# Designing a nanobody against a plasmid stabilization protein

The target is a plasmid stabilization protein from Actinomycetes.

Target sequence: MSYSVLFRHNAERDAERAQDWYSLHAPEQVDRFTDDLAATITSIRQSPYAFRVLRRDARRAALRIFPYLVWYRIHDELQVIEVLAVVHQRQEHERLQSHLD

Starting nanobody, numbered sequentially along the chain: QVQLQESGGGVVGPGGSLRLACAFSGRTSGLNVRAWFRQTPGEERDFVAAIFWDYPFTSYGDFVEGRFTITRDNAKNTVNLQMNFLKPEDTADYYCAAYQLDSGKNKTGYWGQGTQVTVSS

In silico complex, binder last:
Amino acid sequence: MSYSVLFRHNAERDAERAQDWYSLHAPEQVDRFTDDLAATITSIRQSPYAFRVLRRDARRAALRIFPYLVWYRIHDELQVIEVLAVVHQRQEHERLQSHLD
Amino acid sequence: QVQLQESGGGVVGPGGSLRLACAFSGRTSGLNVRAWFRQTPGEERDFVAAIFWDYPFTSYGDFVEGRFTITRDNAKNTVNLQMNFLKPEDTADYYCAAYQLDSGKNKTGYWGQGTQVTVSS
């Protein structure tokens, strides 16, 4: 089954904020972060059920290199993976309440 | 509260084209997905296509293989399904739906009554 990936508006902004932060503080890491995120999304598309449901039907995948987490939801009836949030590990609790609702 | 009405079904030869339309009326606030499904008697419903109201994003069932295109007309509050290169296996009742993509609780959704597409050999 082929899944399309939809970034929720807040999740798109999450990714942009992370990229902006690296642009300012560690510019050499921006491309590596972007690649790590893209590879994580590809991994989710290929095996969407590999990560357990952790909260309100949402699942979580960690980036391989960077300390970020991708929260997502599967909509089988539409063949869609909805990315809910892209959050730094240290900020997870604060950001998830608004993104999972 | 929300009424959906399909139109545009009919009989067509193999390789032909049809354009389905779904008109929405009533309170559509919060319903951010519009979709087409199809069903043949005795079979489970198949996903055909979806369009998201808040995003430039569409999704298609695997069997579509690029032959169908879902579009929207915000002024008319309608969604259309252009079906090209129709095959006999596309024969089915086609249903439009509107619902909210949410937290995975029960989805509140509305369904039309269907429009028959018959691809005769």

All structures and effects on binding described here are computed predictions, not laboratory measurements.

## Design 1

Mutating the nanobody's tyrosine 55 to phenylalanine, phenylalanine 57 to proline and glycine 104 to asparagine reduces predicted binding. In the starting design, CDR2 lies against the target's N-terminal segment, with Tyr55 on Leu6, Arg8 and His9, and Phe57 on Ser4, Val5, Leu6 and Val80. The mutant has no reliable placement. Proline removes a broad ring and constrains the backbone, making it a plausible but unproven cause.

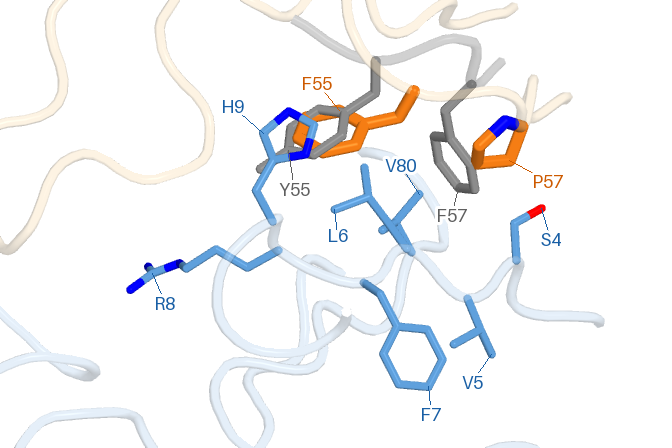
Tyrosine 55 to phenylalanine and phenylalanine 57 to proline near target Leu6, His9 and Val80, with old side chains gray, new ones orange and target residues blue. Throughout, dashed lines are the polar contacts of just the one model drawn; the description keeps to bonds found in a majority of the models.

## Design 2

With aspartate 54 changed to valine, tyrosine 55 to glutamine and phenylalanine 57 to tryptophan, the design ranks far worse than the start. Asp54 had made a backbone hydrogen bond to target His9, and now the complex cannot be modelled with confidence. Glutamine lacks tyrosine's flat packing face, and tryptophan may be too bulky at 57.

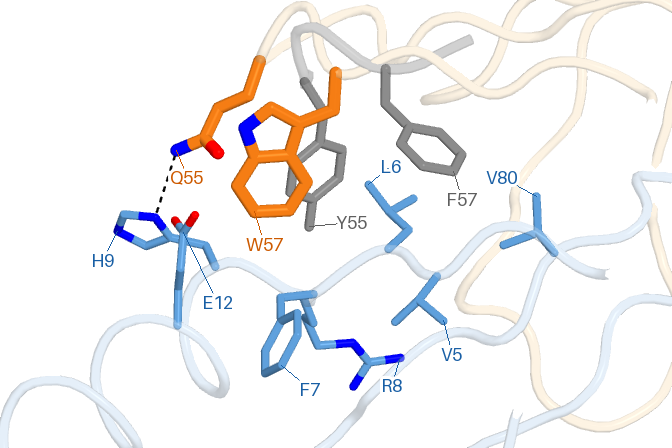
Tyrosine 55 to glutamine and phenylalanine 57 to tryptophan beside target Val5 through His9 and Val80.

## Design 3

Aspartate 54 to glutamate and phenylalanine 57 to valine leave predicted binding essentially unchanged, so the starting design stays. Glu54 only grazes target His9, and the small Val57 packs against Leu6 alone. Binder Phe47 also loses target Glu77, and Tyr55 loses Arg8. New backbone hydrogen bonds, from binder Thr58 to target Ser4 and from Tyr60 to Gln79, may offset the lost packing.

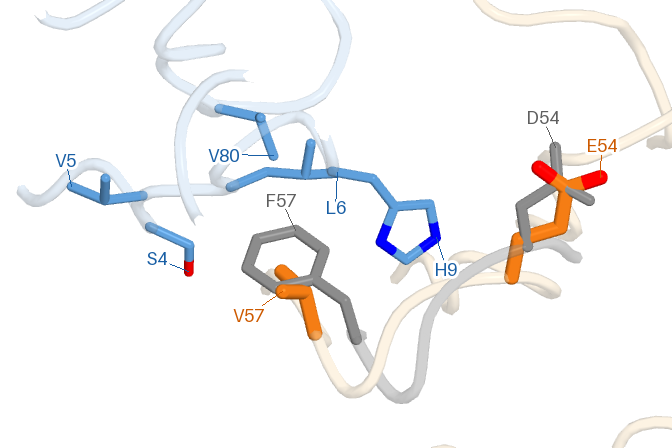
Aspartate 54 to glutamate and phenylalanine 57 to valine near target Leu6, His9 and Val80.

## Design 4

Changing threonine 58 to valine, leucine 101 to phenylalanine and aspartate 102 to serine gives a design that ranks worse. In CDR3, Leu101 rested on target His75, and the new ring also reaches Leu6, Leu78 and Glu82. However, binder Val33 loses target Leu78, and Ser102 gives up a faint contact with His75. Position 58 skims target Ser4 as before. These contacts do not clearly explain the decline.

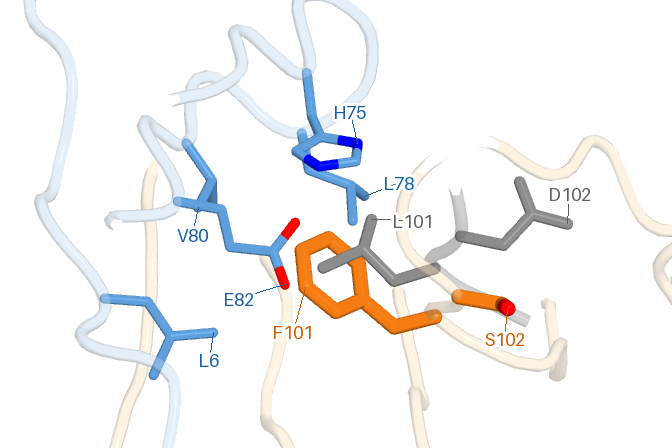
Leucine 101 to phenylalanine and aspartate 102 to serine near target Leu6, His75, Leu78 and Glu82.

## Design 5

Alanine 35 to isoleucine, paired with glycine 104 to glutamate, greatly reduces predicted binding. Both original residues are small and made only glancing contacts, Ala35 in CDR1 with target Leu78 and Gly104 in CDR3 with target Asp57. No dependable binding mode emerges. Isoleucine may crowd its surroundings, or glutamate may be repelled by the target's aspartate.

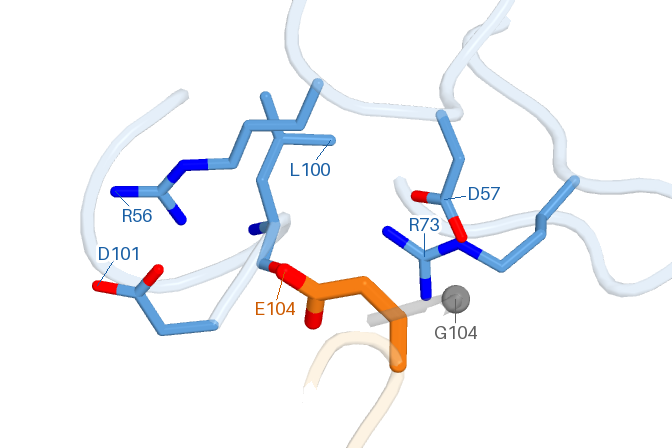
Glycine 104 to glutamate near target Arg56, Asp57, Arg73 and Asp101.

## Design 6

When phenylalanine 52 becomes methionine, tyrosine 55 glycine and glycine 104 asparagine, the design ranks far below the start. Phe52 had covered target Leu6 and Val80, so two aromatic rings leave the same hydrophobic patch. Flexible methionine and a residue with no side chain probably cannot fill that space, and the nanobody's position becomes uncertain.

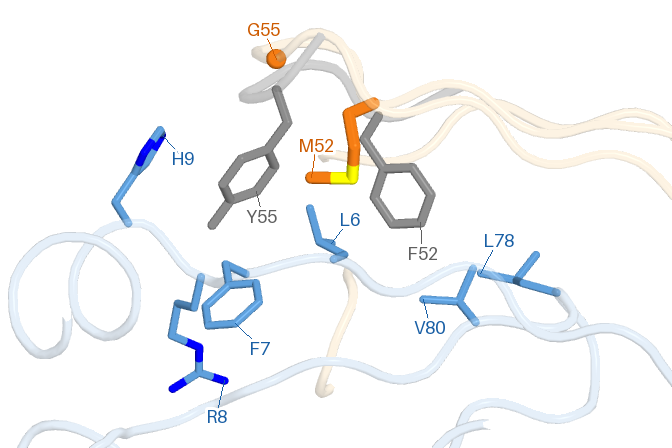
Phenylalanine 52 to methionine and tyrosine 55 to glycine, laid onto the earlier design's pose, near target Leu6, His9 and Val80.

## Design 7

Tyrosine 99 to isoleucine and glycine 109 to threonine, both in CDR3, improve predicted binding, making this the best design so far. Tyr99 packed on target Leu78, which Ile99 only brushes, and position 109 has no lasting target contact before or after.

The new contacts lie elsewhere. Binder Tyr60 makes a backbone hydrogen bond to target Gln79, Ser103 bonds to the backbone of target Asp101, and Lys107 settles against target Glu77, although binder Val33 leaves Leu78. The benefit may therefore come from a shift in how the nanobody sits.

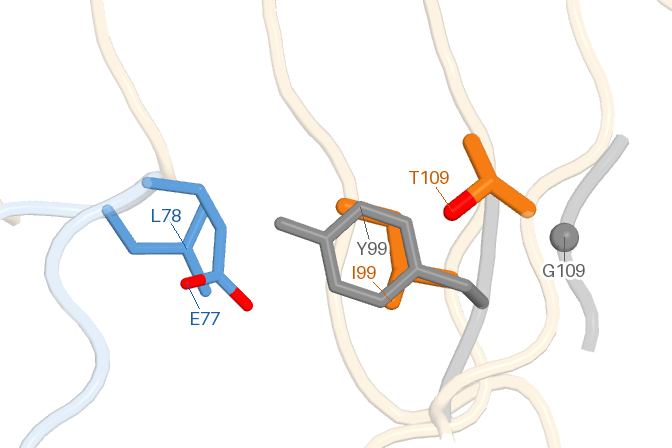
Tyrosine 99 to isoleucine and glycine 109 to threonine, with target Glu77 and Leu78.

## Design 8

Built on design 7, phenylalanine 52 to tryptophan, tryptophan 53 to leucine and lysine 105 to serine yield a design that ranks better and is carried forward. Trp52 keeps target Leu6 and Val80 and adds Leu78. Position 53 still makes no stable target contact, while Ser105 now grazes target Asp57. Hydrogen bonds from binder Ser59 and Ser103 to the backbones of target Gln79 and Asp101 disappear. Wider hydrophobic coverage by tryptophan is the likeliest benefit, though it is not tested alone.

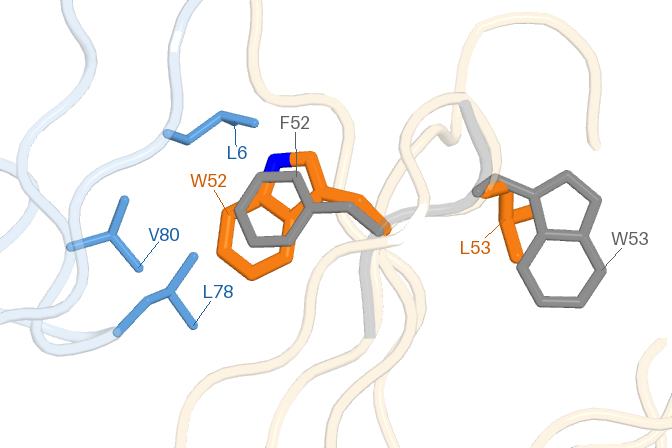
Phenylalanine 52 to tryptophan and tryptophan 53 to leucine beside target Leu6, Leu78 and Val80.

## Design 9

Phenylalanine 57 to leucine, aspartate 102 to lysine and serine 103 to glycine leave predicted binding greatly reduced relative to design 8. Leu57 holds target Leu6 and Val80 but loses Ser4 and Val5. Gly103 trades a backbone hydrogen bond to target Arg73 for faint contacts, and Lys102 puts a positive charge near that same arginine. Any of these could contribute.

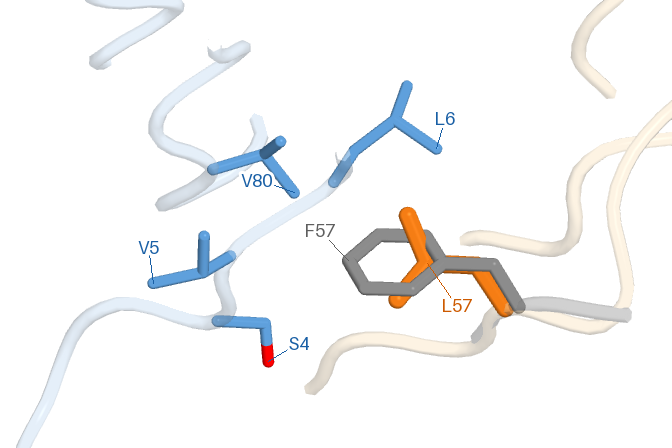
Phenylalanine 57 to leucine over target Ser4, Val5, Leu6 and Val80.

## Design 10

Mutating aspartate 54 to tyrosine, tyrosine 55 to leucine and phenylalanine 57 to leucine ranks far worse than design 8. There, Asp54 and Tyr55 both hydrogen-bond to target His9, while the rings at 55 and 57 flank target Leu6. The mutant cannot be placed reliably, suggesting that hydrophobicity alone does not replace the shape and polar groups of this stretch.

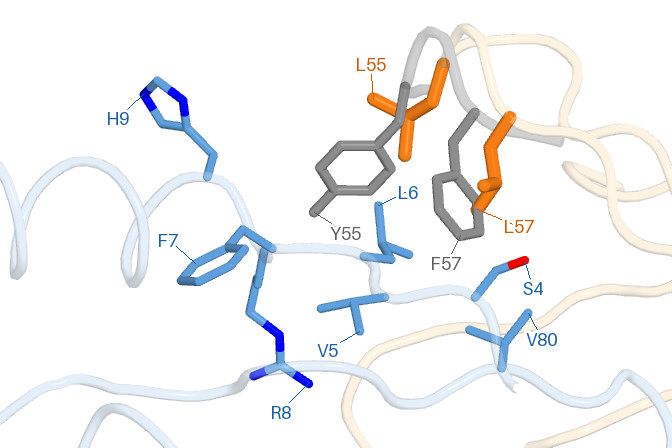
Tyrosine 55 and phenylalanine 57, each changed to leucine, along target Ser4 through His9 and Val80.

## Design 11

Tryptophan 52 to arginine with threonine 58 to leucine sharply reduces predicted binding, and design 8 remains the best design so far. No convincing complex is obtained. Thr58 made little contact with target Ser4, whereas Trp52 covered Leu6, Leu78 and Val80. Placing a charge on that nonpolar surface is the more likely problem.

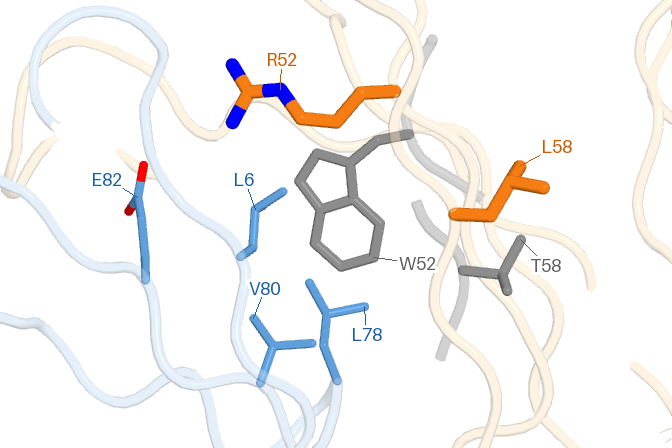
Tryptophan 52 to arginine and threonine 58 to leucine near target Leu6, Leu78, Val80 and Glu82.

## Design 12

Aspartate 54 to glutamate, proline 56 to aspartate and glycine 104 to alanine rank better than design 8, giving a new best design so far. In place of Asp54's backbone hydrogen bond, the longer Glu54 side chain both hydrogen-bonds to target His9 and packs against it. Neither Asp56 nor Ala104 has a persistent target contact, though both could alter loop shape. Glutamate's reach may help, but it hardly met His9 in design 3, so its value probably depends on its neighbors.

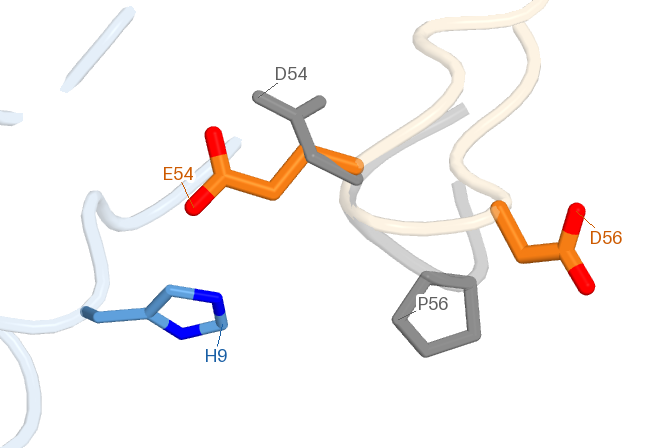
Aspartate 54 to glutamate and proline 56 to aspartate beside target His9.

## Design 13

Relative to design 12, phenylalanine 57 to valine, glutamine 100 to glutamate and serine 103 to threonine reduce predicted binding. Val57 again keeps only target Leu6, and position 100 stays out of steady contact. Binder Thr103 and Thr58 gain backbone hydrogen bonds to target Arg73 and Ser4, respectively. Lost packing may outweigh these gains, though valine was tolerated alongside a different mutation in design 3.

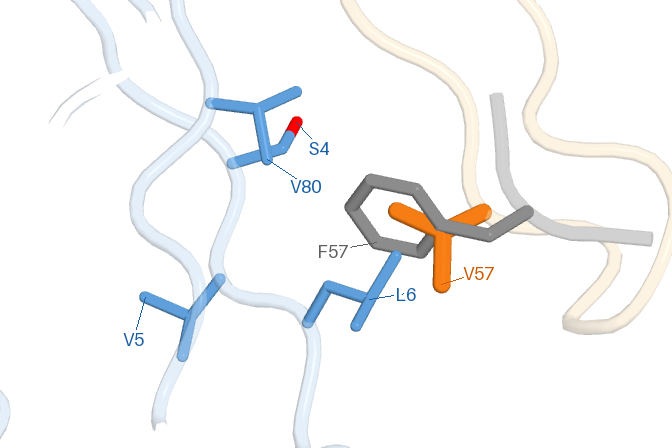
Phenylalanine 57 to valine over target Ser4, Val5, Leu6 and Val80.

## Design 14

With phenylalanine 57 changed to leucine, serine 103 to arginine and lysine 107 to arginine, the design ranks far worse than design 12. The contacts do not show why. Leu57 retains the ring's partners, Arg107 preserves lysine's salt bridge to target Glu77, and Arg103 bonds to target Arg73 and Asp101, where serine made only light contact. Binder Thr58 also gains a backbone bond to target Ser4.

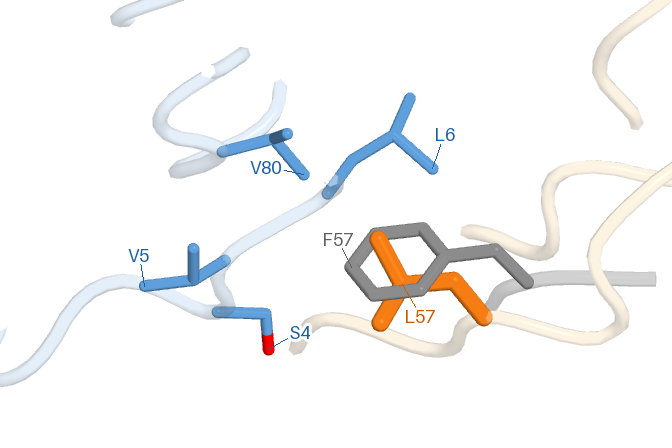
Phenylalanine 57 to leucine against target Ser4, Val5, Leu6 and Val80.

## Design 15

Tyrosine 55 to glutamate together with phenylalanine 57 to leucine greatly reduces predicted binding against design 12. Glu55 keeps target Leu6 but loses Arg8 and His9, and adds a third consecutive acidic residue to CDR2. Leu57 keeps the ring's partners, and Thr58 again bonds through the backbone to target Ser4. Losing tyrosine's face probably hurts, but leucine at 57 is also suspect, since every design carrying it so far ranks far worse.

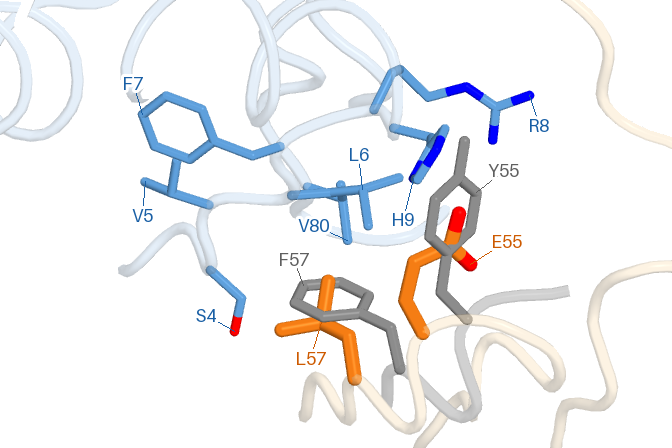
Tyrosine 55 to glutamate and phenylalanine 57 to leucine along target Ser4 through His9 and Val80.

## Design 16

Threonine 58 to glutamate, serine 59 to threonine and leucine 101 to glycine rank worse than design 12. Thr59 preserves serine's hydrogen bond to the backbone of target Leu78 and adds packing on Val80, while binder Lys107 gains a bond to target His75. But Glu58 loses a marginal contact with target Ser4, and Gly101 no longer packs on His75. Removing leucine may leave a gap and loosen CDR3.

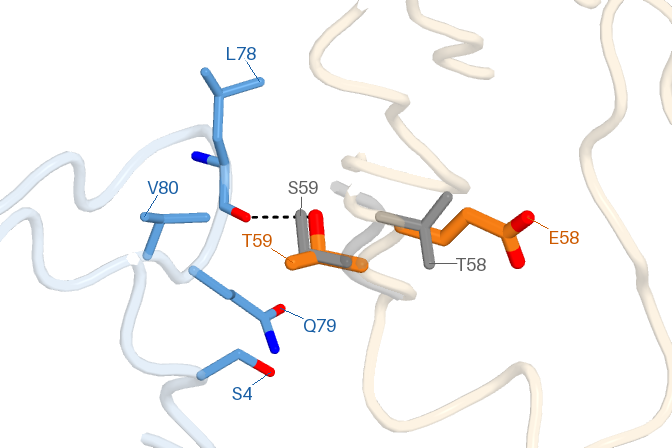
Threonine 58 to glutamate and serine 59 to threonine near target Ser4, Leu78, Gln79 and Val80.

## What this target wants from a binder

Design 12 is the best overall, combining the mutations of designs 7, 8 and 12. It ranks far better than the start, and its interface is predicted with moderate confidence.

Final sequence: QVQLQESGGGVVGPGGSLRLACAFSGRTSGLNVRAWFRQTPGEERDFVAAIWLEYDFTSYGDFVEGRFTITRDNAKNTVNLQMNFLKPEDTADYYCAAIQLDSASNKTTYWGQGTQVTVSS

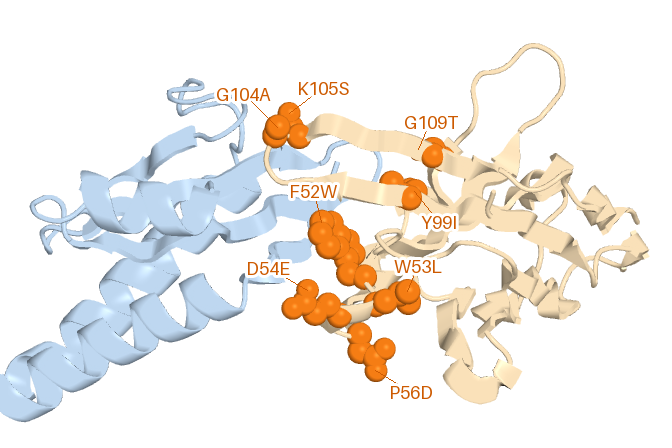
The final complex, with the target pale blue, the binder pale orange and side chains that differ from the start as orange spheres.

The predictions favor aromatic CDR2 side chains clustered around target Leu6. Trp52 also covers target His75, Leu78, Val80 and Glu82, Tyr55 reaches Arg8 and His9, and Phe57 lies across Ser4, Val5 and Val80. Nonpolar support comes from framework Phe47, on target Glu77, Leu78 and Gln79, and from CDR3 Leu101, on target His75.

Around this core, the favored design places polar partners. Binder Glu54 hydrogen-bonds to target His9, Ser59 to the Leu78 backbone, the Tyr60 backbone to Gln79, and Asp62 to Ser2 and Gln79. Binder Lys107 supplies a positive charge for target Glu77.

Because mutations come in groups, no single one is proven responsible. Still, the predictions argue against a charge at binder position 52, replacing Tyr55, putting leucine at 57, or swapping Leu101 for either glycine or phenylalanine. They favor keeping the aromatic core intact over collecting extra contacts at its edges.